# Side-chain preferences of a minibinder against a fungal Arf GTPase activating protein

The target is a fungal Arf GTPase activating protein, or possibly one domain of it. The site combines exposed loops with neighbouring helices and strands, and the binder is a helical miniprotein of 79 residues. All structures and binding effects described here come from computation rather than measurement.

Target sequence: MSNKELTKQEITDVFKKLKAARRENKACFDCGAKNPTWSSVTFGVYLCLDCSAVHRNMGVHITFESNRSVVLDSWTVDQLRIMKVSGNANAAEWFRAHGTGNYKDAKAKYTSSAGVKYRVRIKRLCVGVS

Starting binder: PLSPLEHGAEFRRYYREYKRRYGDPRRAAVRVLEEQYGVPEAEARAFFREQIDPDDDSDDAFINVGIALLLLHLRRRAQ

Predicted complex (target, then binder):
Amino acid sequence: MSNKELTKQEITDVFKKLKAARRENKACFDCGAKNPTWSSVTFGVYLCLDCSAVHRNMGVHITFESNRSVVLDSWTVDQLRIMKVSGNANAAEWFRAHGTGNYKDAKAKYTSSAGVKYRVRIKRLCVGVS
Amino acid sequence: PLSPLEHGAEFRRYYREYKRRYGDPRRAAVRVLEEQYGVPEAEARAFFREQIDPDDDSDDAFINVGIALLLLHLRRRAQ
């Protein structure tokens, strides 16, 4: 039960696996741009640089360093677990199932009841201690 | 702050010029990183092999991954 300090190579390998498992993770959740290198850990989605900046400006993030780069930043196991339980496909299905799948305004979508419930849900799914 | 966005915009401007010259997304991105930012060619090519599927030659992939390498390179220099 080793913990904690994931090397840069280990982080790269985790994201390679997550993106290989679900091709939706190879495109920005908001705009579809290929090979997103940023993310929102709050919602567990992959984002391009530009869409990540939009998320930063919305004020919907409550947690630490919600916007993280898969390349530039360190990652904790808990943050990686969020990305594993969510991902773009699961987030898209959630928002679609809750009537917000076609929202054009990112702020409206992510501050909606569906958005608030989703980030709570994925965080609960990740908690090993309750 | 906005520094990553400004670097991204700058990279995209260089990439457009280099893409016109070279036609190939990988070659264009490698040359931008090397000539404009001093990222060694071998490092840039290794990074692209690691982060981009071998059969993906889209502009988006090389721009987005190229910007990520640029930002990583700048962080290293600031330390």
């Amino acid at each position: 039960m080793s913990n904690k300090e994931l090397t840069k190579q280990e982080i790269t390998d985790v994201f390679k696996k997550l993106k290989a498992a679900r091709r939706e993770n190879k495109a920005c959740f908001d705009c579809g741009a290929k090979n997103p290198t940023w993310s929102s850990v709050t919602f567990g989605v992959y984002l391009c640089l530009d869409c990540s900046a939009v998320h930063r400006n919305m004020g919907v993030h409550i947690t630490f360093e919600s916007n993280r780069s898969v390349v530039l930043d360190s990652w904790t196991v808990d943050q990686l677990r969020i990305m594993k339980v969510s991902g773009n496909a699961n987030a898209a299905e959630w928002f679609r199932a809750h009537g917000t799948g076609n929202y054009k305004d990112a702020k409206a979508k992510y501050t909606s009841s569906a958005g608030v419930k989703y980030r709570v849900r994925i965080k609960r799914l990740c908690v090993g201690v309750s | 702050p906005l520094s990553p966005l400004e670097h991204g915009a700058e990279f995209r401007r260089y990439y457009r010029e280099y893409k016109r010259r070279y036609g190939d997304p990988r070659r264009a991105a490698v040359r931008v990183l090397e000539e404009q930012y001093g990222v060694p060619e071998a490092e840039a090519r290794a990074f692209f092999r690691e982060q981009i599927d071998p059969d993906d030659d889209s502009d988006d992939a090389f721009i987005n991954v190229g910007i990520a390498l640029l930002l990583l390179h700048l962080r290293r220099r600031a330390q």

Target residues are always marked as such, and all others belong to the binder. At the start, helix 1 meets target Leu49, Asp50 and Ala53, while helix 4 runs from target Lys34 and Asn35 to target Leu72 and Asp73. Helix 3 and the loop after it add contacts with target Thr12, Lys26 and Val71, among others. Each step mutates the running best and is compared with it.

## The far end of helix 4

The first step puts threonine in place of Glu50 and tyrosine in place of Leu72, and the variant should bind far less tightly than the starting design. Glu50, in helix 3, rests against target Thr12, and Leu72 against target Leu72. The variant has no reliable modelled position on the target, so neither mutation can be singled out.

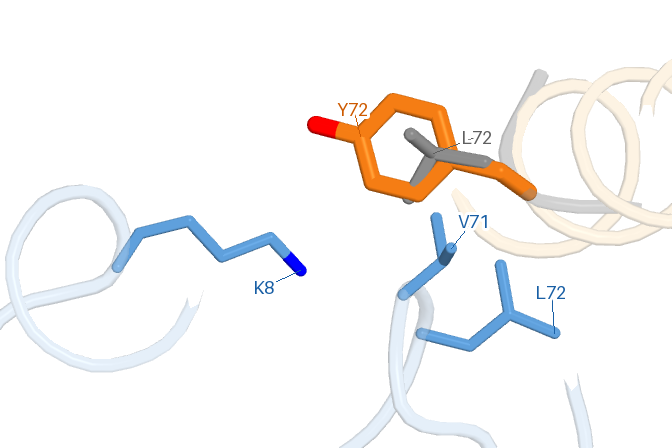
Tyrosine in place of Leu72 near target Lys8, Val71 and Leu72, with the old side chain gray, the new one orange and target residues blue. The close-ups each come from a single predicted structure, whose polar contacts are dashed; the text follows the consensus of the predictions, so the two can differ.

With glycine in place of Leu71 and phenylalanine in place of Leu72, predicted affinity falls sharply. Both leucines lie against target Leu72, and again the variant cannot be placed with confidence. Glycine removes a hydrophobic side chain and tends to loosen helices, while a rigid ring may fit poorly where leucine sits.

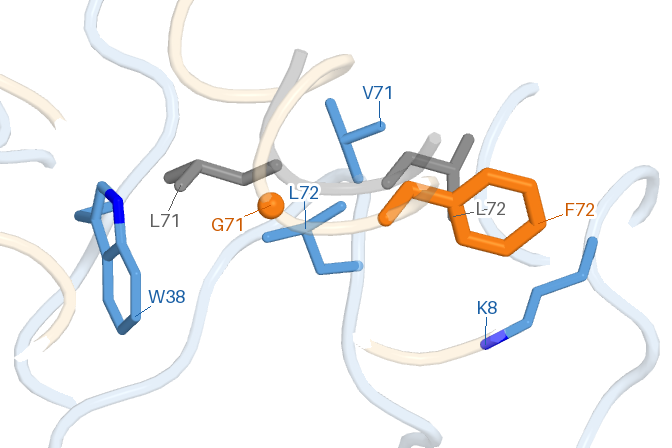
Glycine in place of Leu71 and phenylalanine in place of Leu72, near target Trp38, Val71 and Leu72.

The variant with valine in place of Pro4, serine in place of Asp53 and glutamine in place of Arg75 looks like a much worse binder in the prediction. Val4 packs more fully on target Leu49, but Ser53 reduces a salt bridge with target Lys26 to a hydrogen bond. Gln75 only grazes target Leu72, giving up arginine's packing and backbone hydrogen bond there, along with its salt bridge to target Asp73. Gln51 also loses its backbone hydrogen bond to target Asn35.

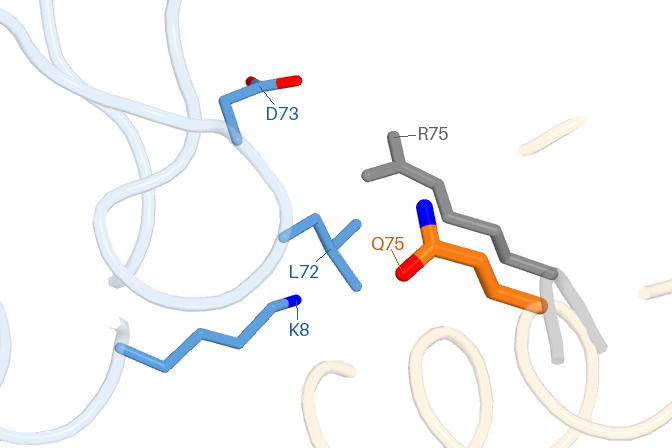
Glutamine in place of Arg75, near target Lys8, Leu72 and Asp73.

## Around target Lys34 and Asn35

The next variant carries serine in place of Asp24, isoleucine in place of Gln51 and glycine in place of Ala61, and it should bind more tightly. Position 24 makes no lasting target contact. Ile51 lacks the hydrogen bond to target Asn35, and Gly61 only brushes the loop that alanine packs against. However, Asp56 gains a hydrogen bond to target Asn35, and Asp60 gains packing on target Ala33 and a hydrogen bond to the backbone of target Lys34. Removing the methyl group may let helix 4 settle closer. This variant becomes the running best.

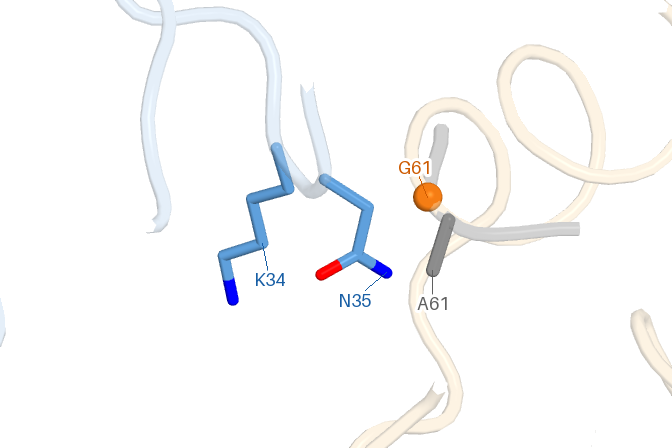
Glycine in place of Ala61, beside target Lys34 and Asn35.

With glutamate in place of Asp60 and arginine in place of Leu71, computed affinity drops steeply, and no dependable pose emerges. The longer acid may overshoot the backbone of target Lys34, and arginine brings charge to a hydrophobic contact with target Leu72.

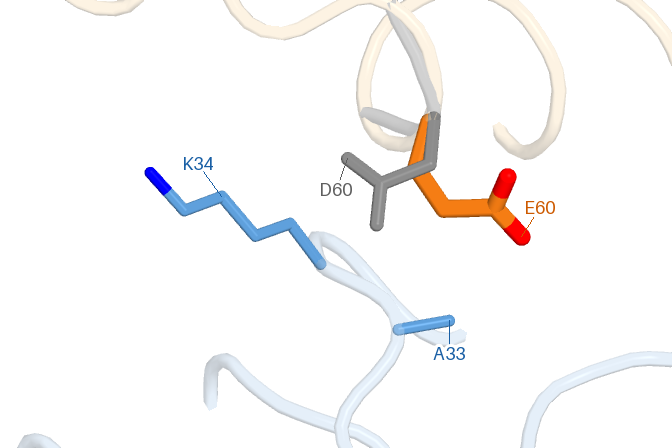
Glutamate in place of Asp60 near target Ala33 and Lys34, with the variant laid onto the earlier design's pose.

Glutamate in place of Gln36, together with glutamine in place of Ile51, gives what looks like a better binder in the model. Position 36, in helix 2, stays clear of the target, and the restored Gln51 only skims target Thr12 and Val71. The contacts do not explain the gain. Both mutations are carried forward.

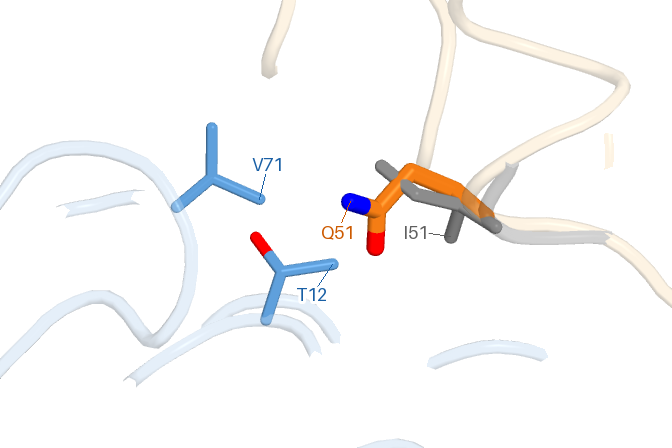
Glutamine in place of Ile51, near target Thr12 and Val71.

## The loop before helix 4

The variant with arginine in place of Asp53 and glutamine in place of Asp56 should bind much less tightly than the running best. The aspartates engage target Lys26 and Asn35, respectively, and the variant's position is uncertain. Removing both acids and placing a positive charge by a lysine probably works against this basic part of the site.

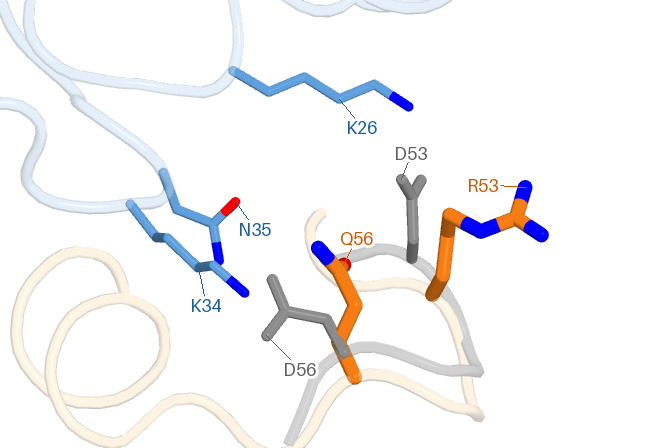
Arginine in place of Asp53 and glutamine in place of Asp56 near target Lys26, Lys34 and Asn35, with the variant laid onto the earlier design's pose.

With valine in place of Ile52 and serine in place of Asp53, predicted affinity falls. Position 52 stays in marginal contact with target Asn35, while serine cannot keep the salt bridge to target Lys26. Gly61 gains a backbone hydrogen bond to target Asn35, but Asp60 loses its packing on target Ala33 and its hydrogen bond to target Lys34.

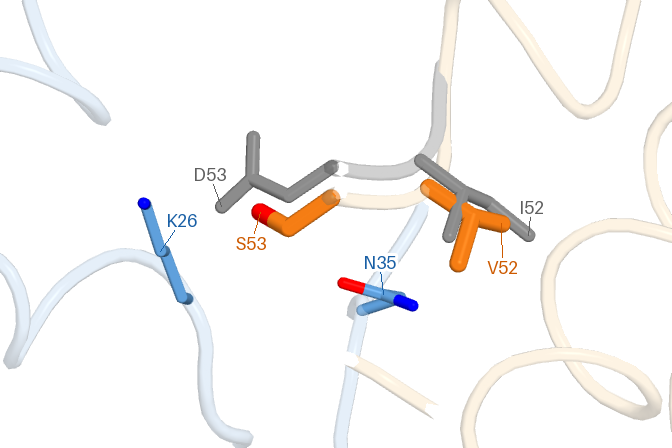
Valine in place of Ile52 and serine in place of Asp53, near target Lys26 and Asn35.

## Helix 1

The variant with arginine in place of Leu5 and histidine in place of Glu50 looks like a worse binder in the calculation. Leu5 covers target Leu49, Asp50 and Ala53. Arg5 forms a salt bridge with target Asp50, but Arg12 loses its own, so the charge pair merely moves while packing on target Leu49 disappears. His50 leaves target Thr12 and just reaches target Lys16.

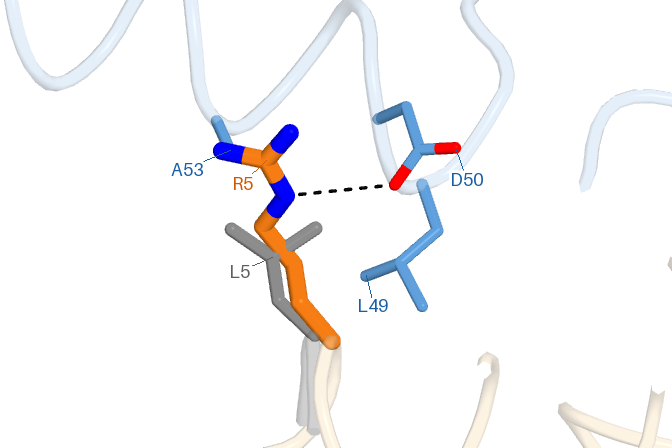
Arginine in place of Leu5, near target Leu49, Asp50 and Ala53.

Isoleucine in place of Leu5, serine in place of Asp60 and leucine in place of Arg76 should together weaken binding. Ile5 keeps target Leu49 and Ala53 but misses target Asp50. Ser60 retains the backbone hydrogen bond to target Lys34 without packing on it, and Glu50 slips off target Thr12. Leu76 removes a positive charge near target Lys8, but any benefit appears to be outweighed.

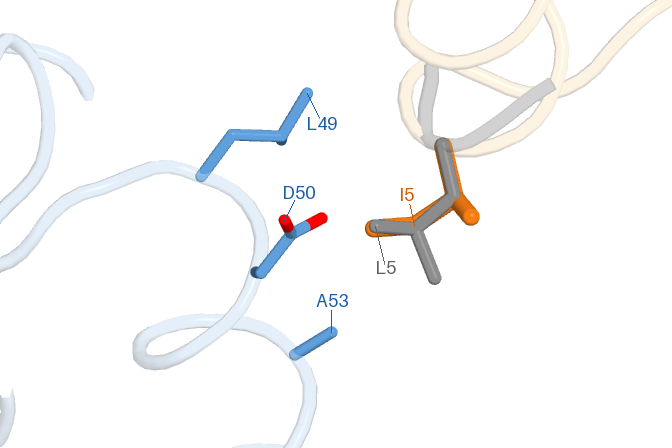
Isoleucine in place of Leu5, near target Leu49, Asp50 and Ala53.

## The middle of the interface

With glutamate in place of both Asp56 and Asn64, predicted affinity rises. Glu56 keeps the hydrogen bond to target Asn35 and adds packing on target Lys34. Asn64, in helix 4, bonds only to the backbone of target Lys34. Glu64 instead packs on target Pro36, Thr37 and Cys48, and hydrogen bonds to the side chain of target Thr37 and the backbones of target Thr37 and Leu49. A longer reach probably brings its carboxylate to these donors, although the two mutations are not separated. Both enter the running best.

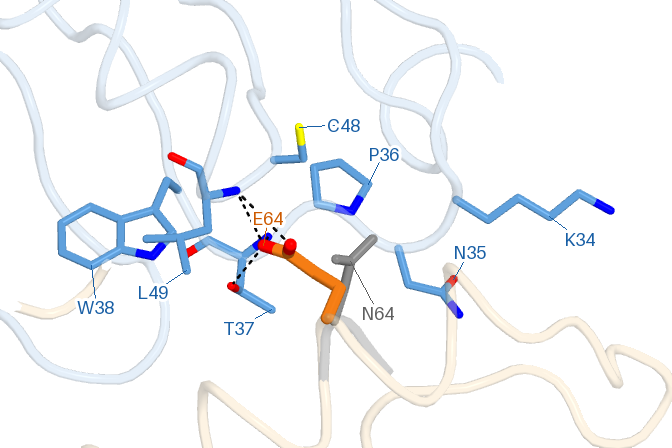
Glutamate in place of Asn64, among target residues including Pro36, Thr37, Cys48 and Leu49.

The variant with methionine in place of Phe47 and glutamine in place of Val65 is predicted to be a much worse binder. The Phe47 ring in helix 3 lies on target Val71, whereas methionine makes no stable contact. Position 65 shifts from target Asn35 to Thr37, and Glu56 stops packing on target Lys34. Lost hydrophobic contact is a plausible cause.

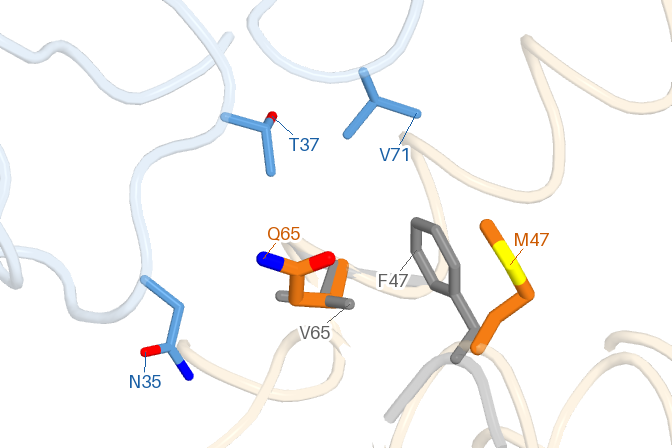
Methionine in place of Phe47 and glutamine in place of Val65, near target Asn35, Thr37 and Val71.

## The edges of the site

The variant with leucine in place of Asp53 and glutamine in place of Arg75 should bind less tightly. Leu53 can lean on target Lys26 but cannot pair with its charge. Gln75 again gives up the packing and backbone hydrogen bond at target Leu72, and Glu56 loses its bond to target Asn35.

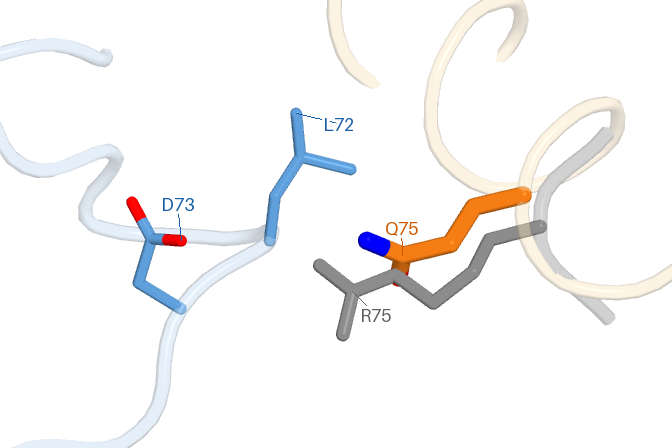
Glutamine in place of Arg75, near target Leu72 and Asp73.

With phenylalanine in place of Leu5 and tyrosine in place of both Gly8 and Gly61, computed affinity falls a long way, and the model finds no convincing pose. Leu5 and Gly8 face target Leu49, and Gly61 faces target Lys34 and Asn35. The rings may be too bulky for such close approaches.

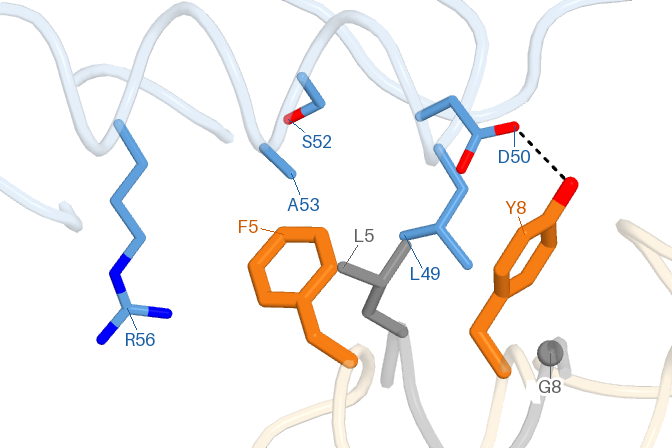
Phenylalanine in place of Leu5 and tyrosine in place of Gly8, near target Leu49, Asp50 and Ala53.

Leucine in place of Ile52, glutamate in place of Leu72 and tyrosine in place of Arg75 yield what looks like a far worse binder in the model. Leu52 packs on target Asn35, and Glu72 pairs with target Lys8 while packing on target Val71 and Leu72. Yet Tyr75 loses hold of the target, and Glu56 and Asp60 give up their contacts with target Lys34. The new salt bridge apparently does not compensate.

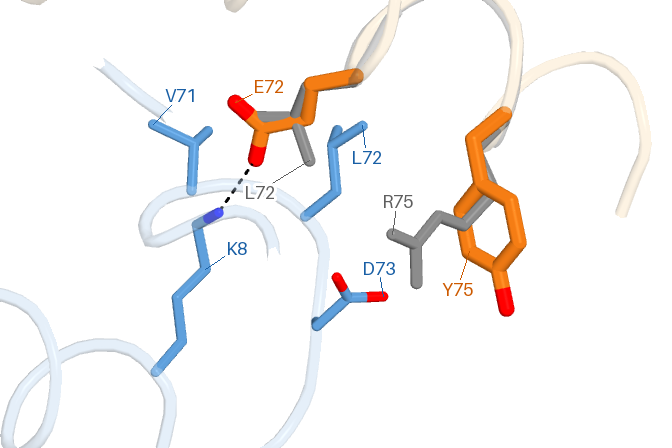
Glutamate in place of Leu72 and tyrosine in place of Arg75, near target Lys8, Val71, Leu72 and Asp73.

## The near end of helix 4

The variant with proline in place of both Gly61 and Glu64 should bind far less tightly, and it has no trustworthy pose. Proline lacks the amide hydrogen needed within a helix, and at position 64 it also removes the carboxylate that bonds to target Thr37 and Leu49.

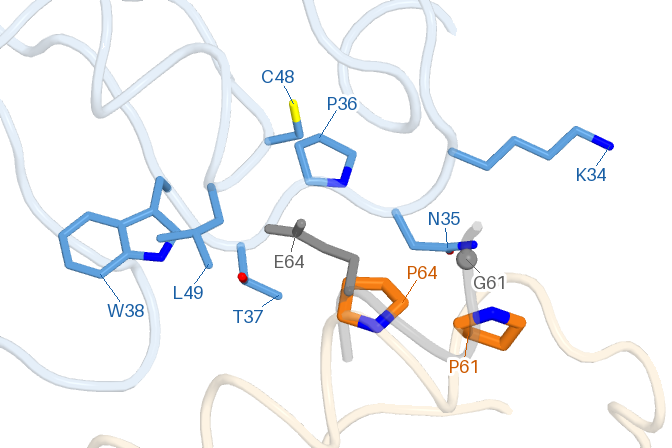
Proline in place of Gly61 and Glu64, near target Lys34, Asn35, Thr37 and Leu49.

With tyrosine in place of Leu5 and alanine in place of Glu64, predicted affinity drops markedly. Tyr5 makes only glancing contact with target Leu49 and Asp50. Ala64 packs on target Asn35 but replaces none of glutamate's hydrogen bonds, and Glu56 disengages from target Lys34 and Asn35. Two separate parts of the interface thus appear to weaken together.

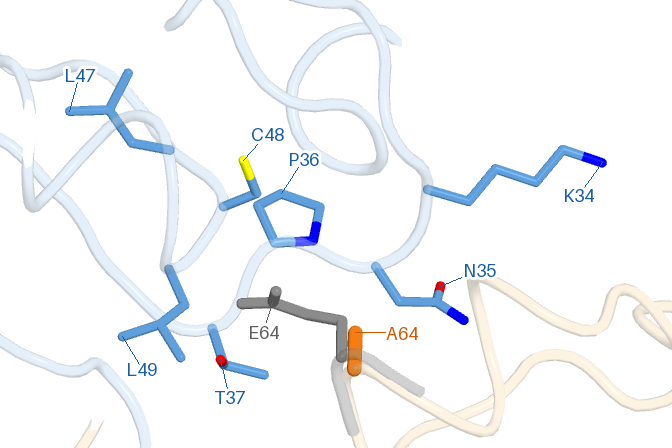
Alanine in place of Glu64, near target Asn35, Pro36, Thr37, Cys48 and Leu49.

The variant with aspartate in place of Gly61, isoleucine in place of Leu72 and lysine in place of Arg76 looks like a worse binder in the prediction. Asp61 hydrogen bonds to target Asn35, Ile72 adds packing on target Val71, and position 76 stays off the target. Arg75 recovers a salt bridge to target Asp73 that the running best lacks. However, Glu56 and Asp60 both release target Lys34, perhaps because a side chain at position 61 displaces them.

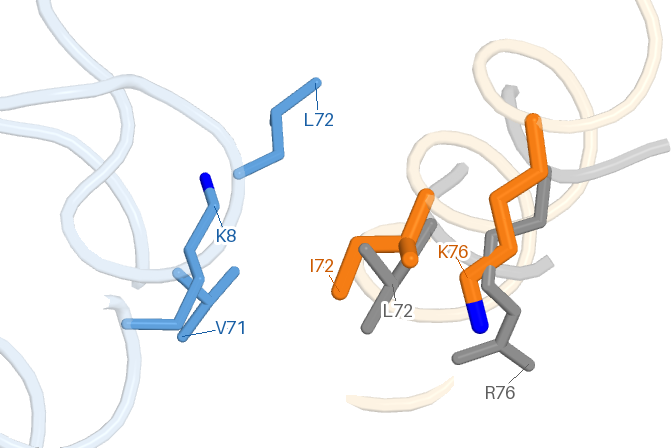
Isoleucine in place of Leu72 and lysine in place of Arg76, near target Lys8, Val71 and Leu72.

The variant with tryptophan in place of Gln51, aspartate in place of Glu56 and phenylalanine in place of Gly61 should bind much less tightly. Trp51 and Phe61 pack on target Thr37 and Asn35, respectively, Ile52 reaches target Lys16, and Arg75 pairs with target Asp73. Against this, Asp56 no longer packs on target Lys34, and Asp60 loses its hydrogen bond there. Leu5 also leaves target Leu49, and Glu50 leaves target Thr12, suggesting that the added bulk shifts the whole binder.

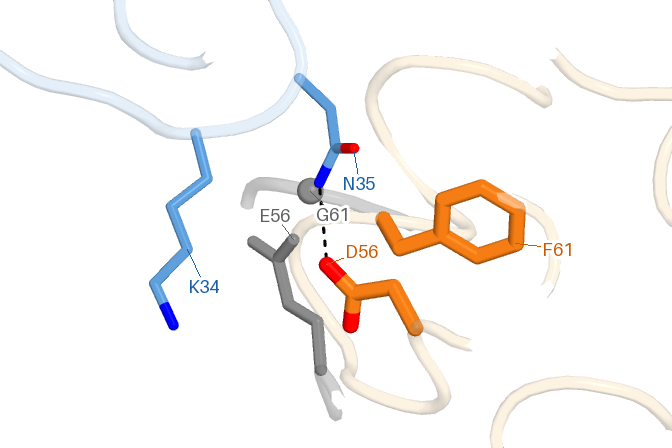
Aspartate in place of Glu56 and phenylalanine in place of Gly61, near target Lys34 and Asn35.

## The resulting design

The best design overall comes from the step that introduces Glu56 and Glu64, and it also differs from the start by Ser24, Glu36 and Gly61. It is predicted to bind far better than the starting design, with a confidently modelled interface.

Final binder: PLSPLEHGAEFRRYYREYKRRYGSPRRAAVRVLEEEYGVPEAEARAFFREQIDPDEDSDDGFIEVGIALLLLHLRRRAQ

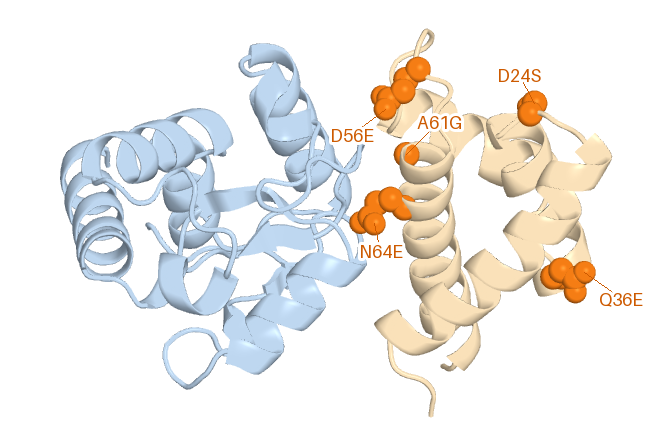
The whole final complex, with the target pale blue, the binder pale orange and side chains that differ from the start as orange spheres.

## What the target asks of a binder

Because every step combines mutations, preferences at single positions are inferences. The predictions favor acidic side chains along the target's lysine-bearing loops and nearby hydrogen bond donors: Asp53 at target Lys26, Glu56 and Asp60 at target Lys34, and Glu64 at target Thr37 and Leu49. Glycine at position 61 appears to leave room for this arrangement.

Around that polar centre, they favor Leu5 and Ile67 on target Leu49, Phe47 and Ala68 on target Val71, Val65 on target Asn35, and Leu71 and Leu72 on target Leu72. Arg12 pairs with target Asp50, Glu50 rests on target Thr12, and Arg75 reaches the backbone of target Leu72.

The predictions argue against aromatic rings at positions 5, 61 and 72, proline in helix 4, and replacing Asp53, Glu64 or Arg75. They also disfavor new contacts that come at the expense of those with target Lys34.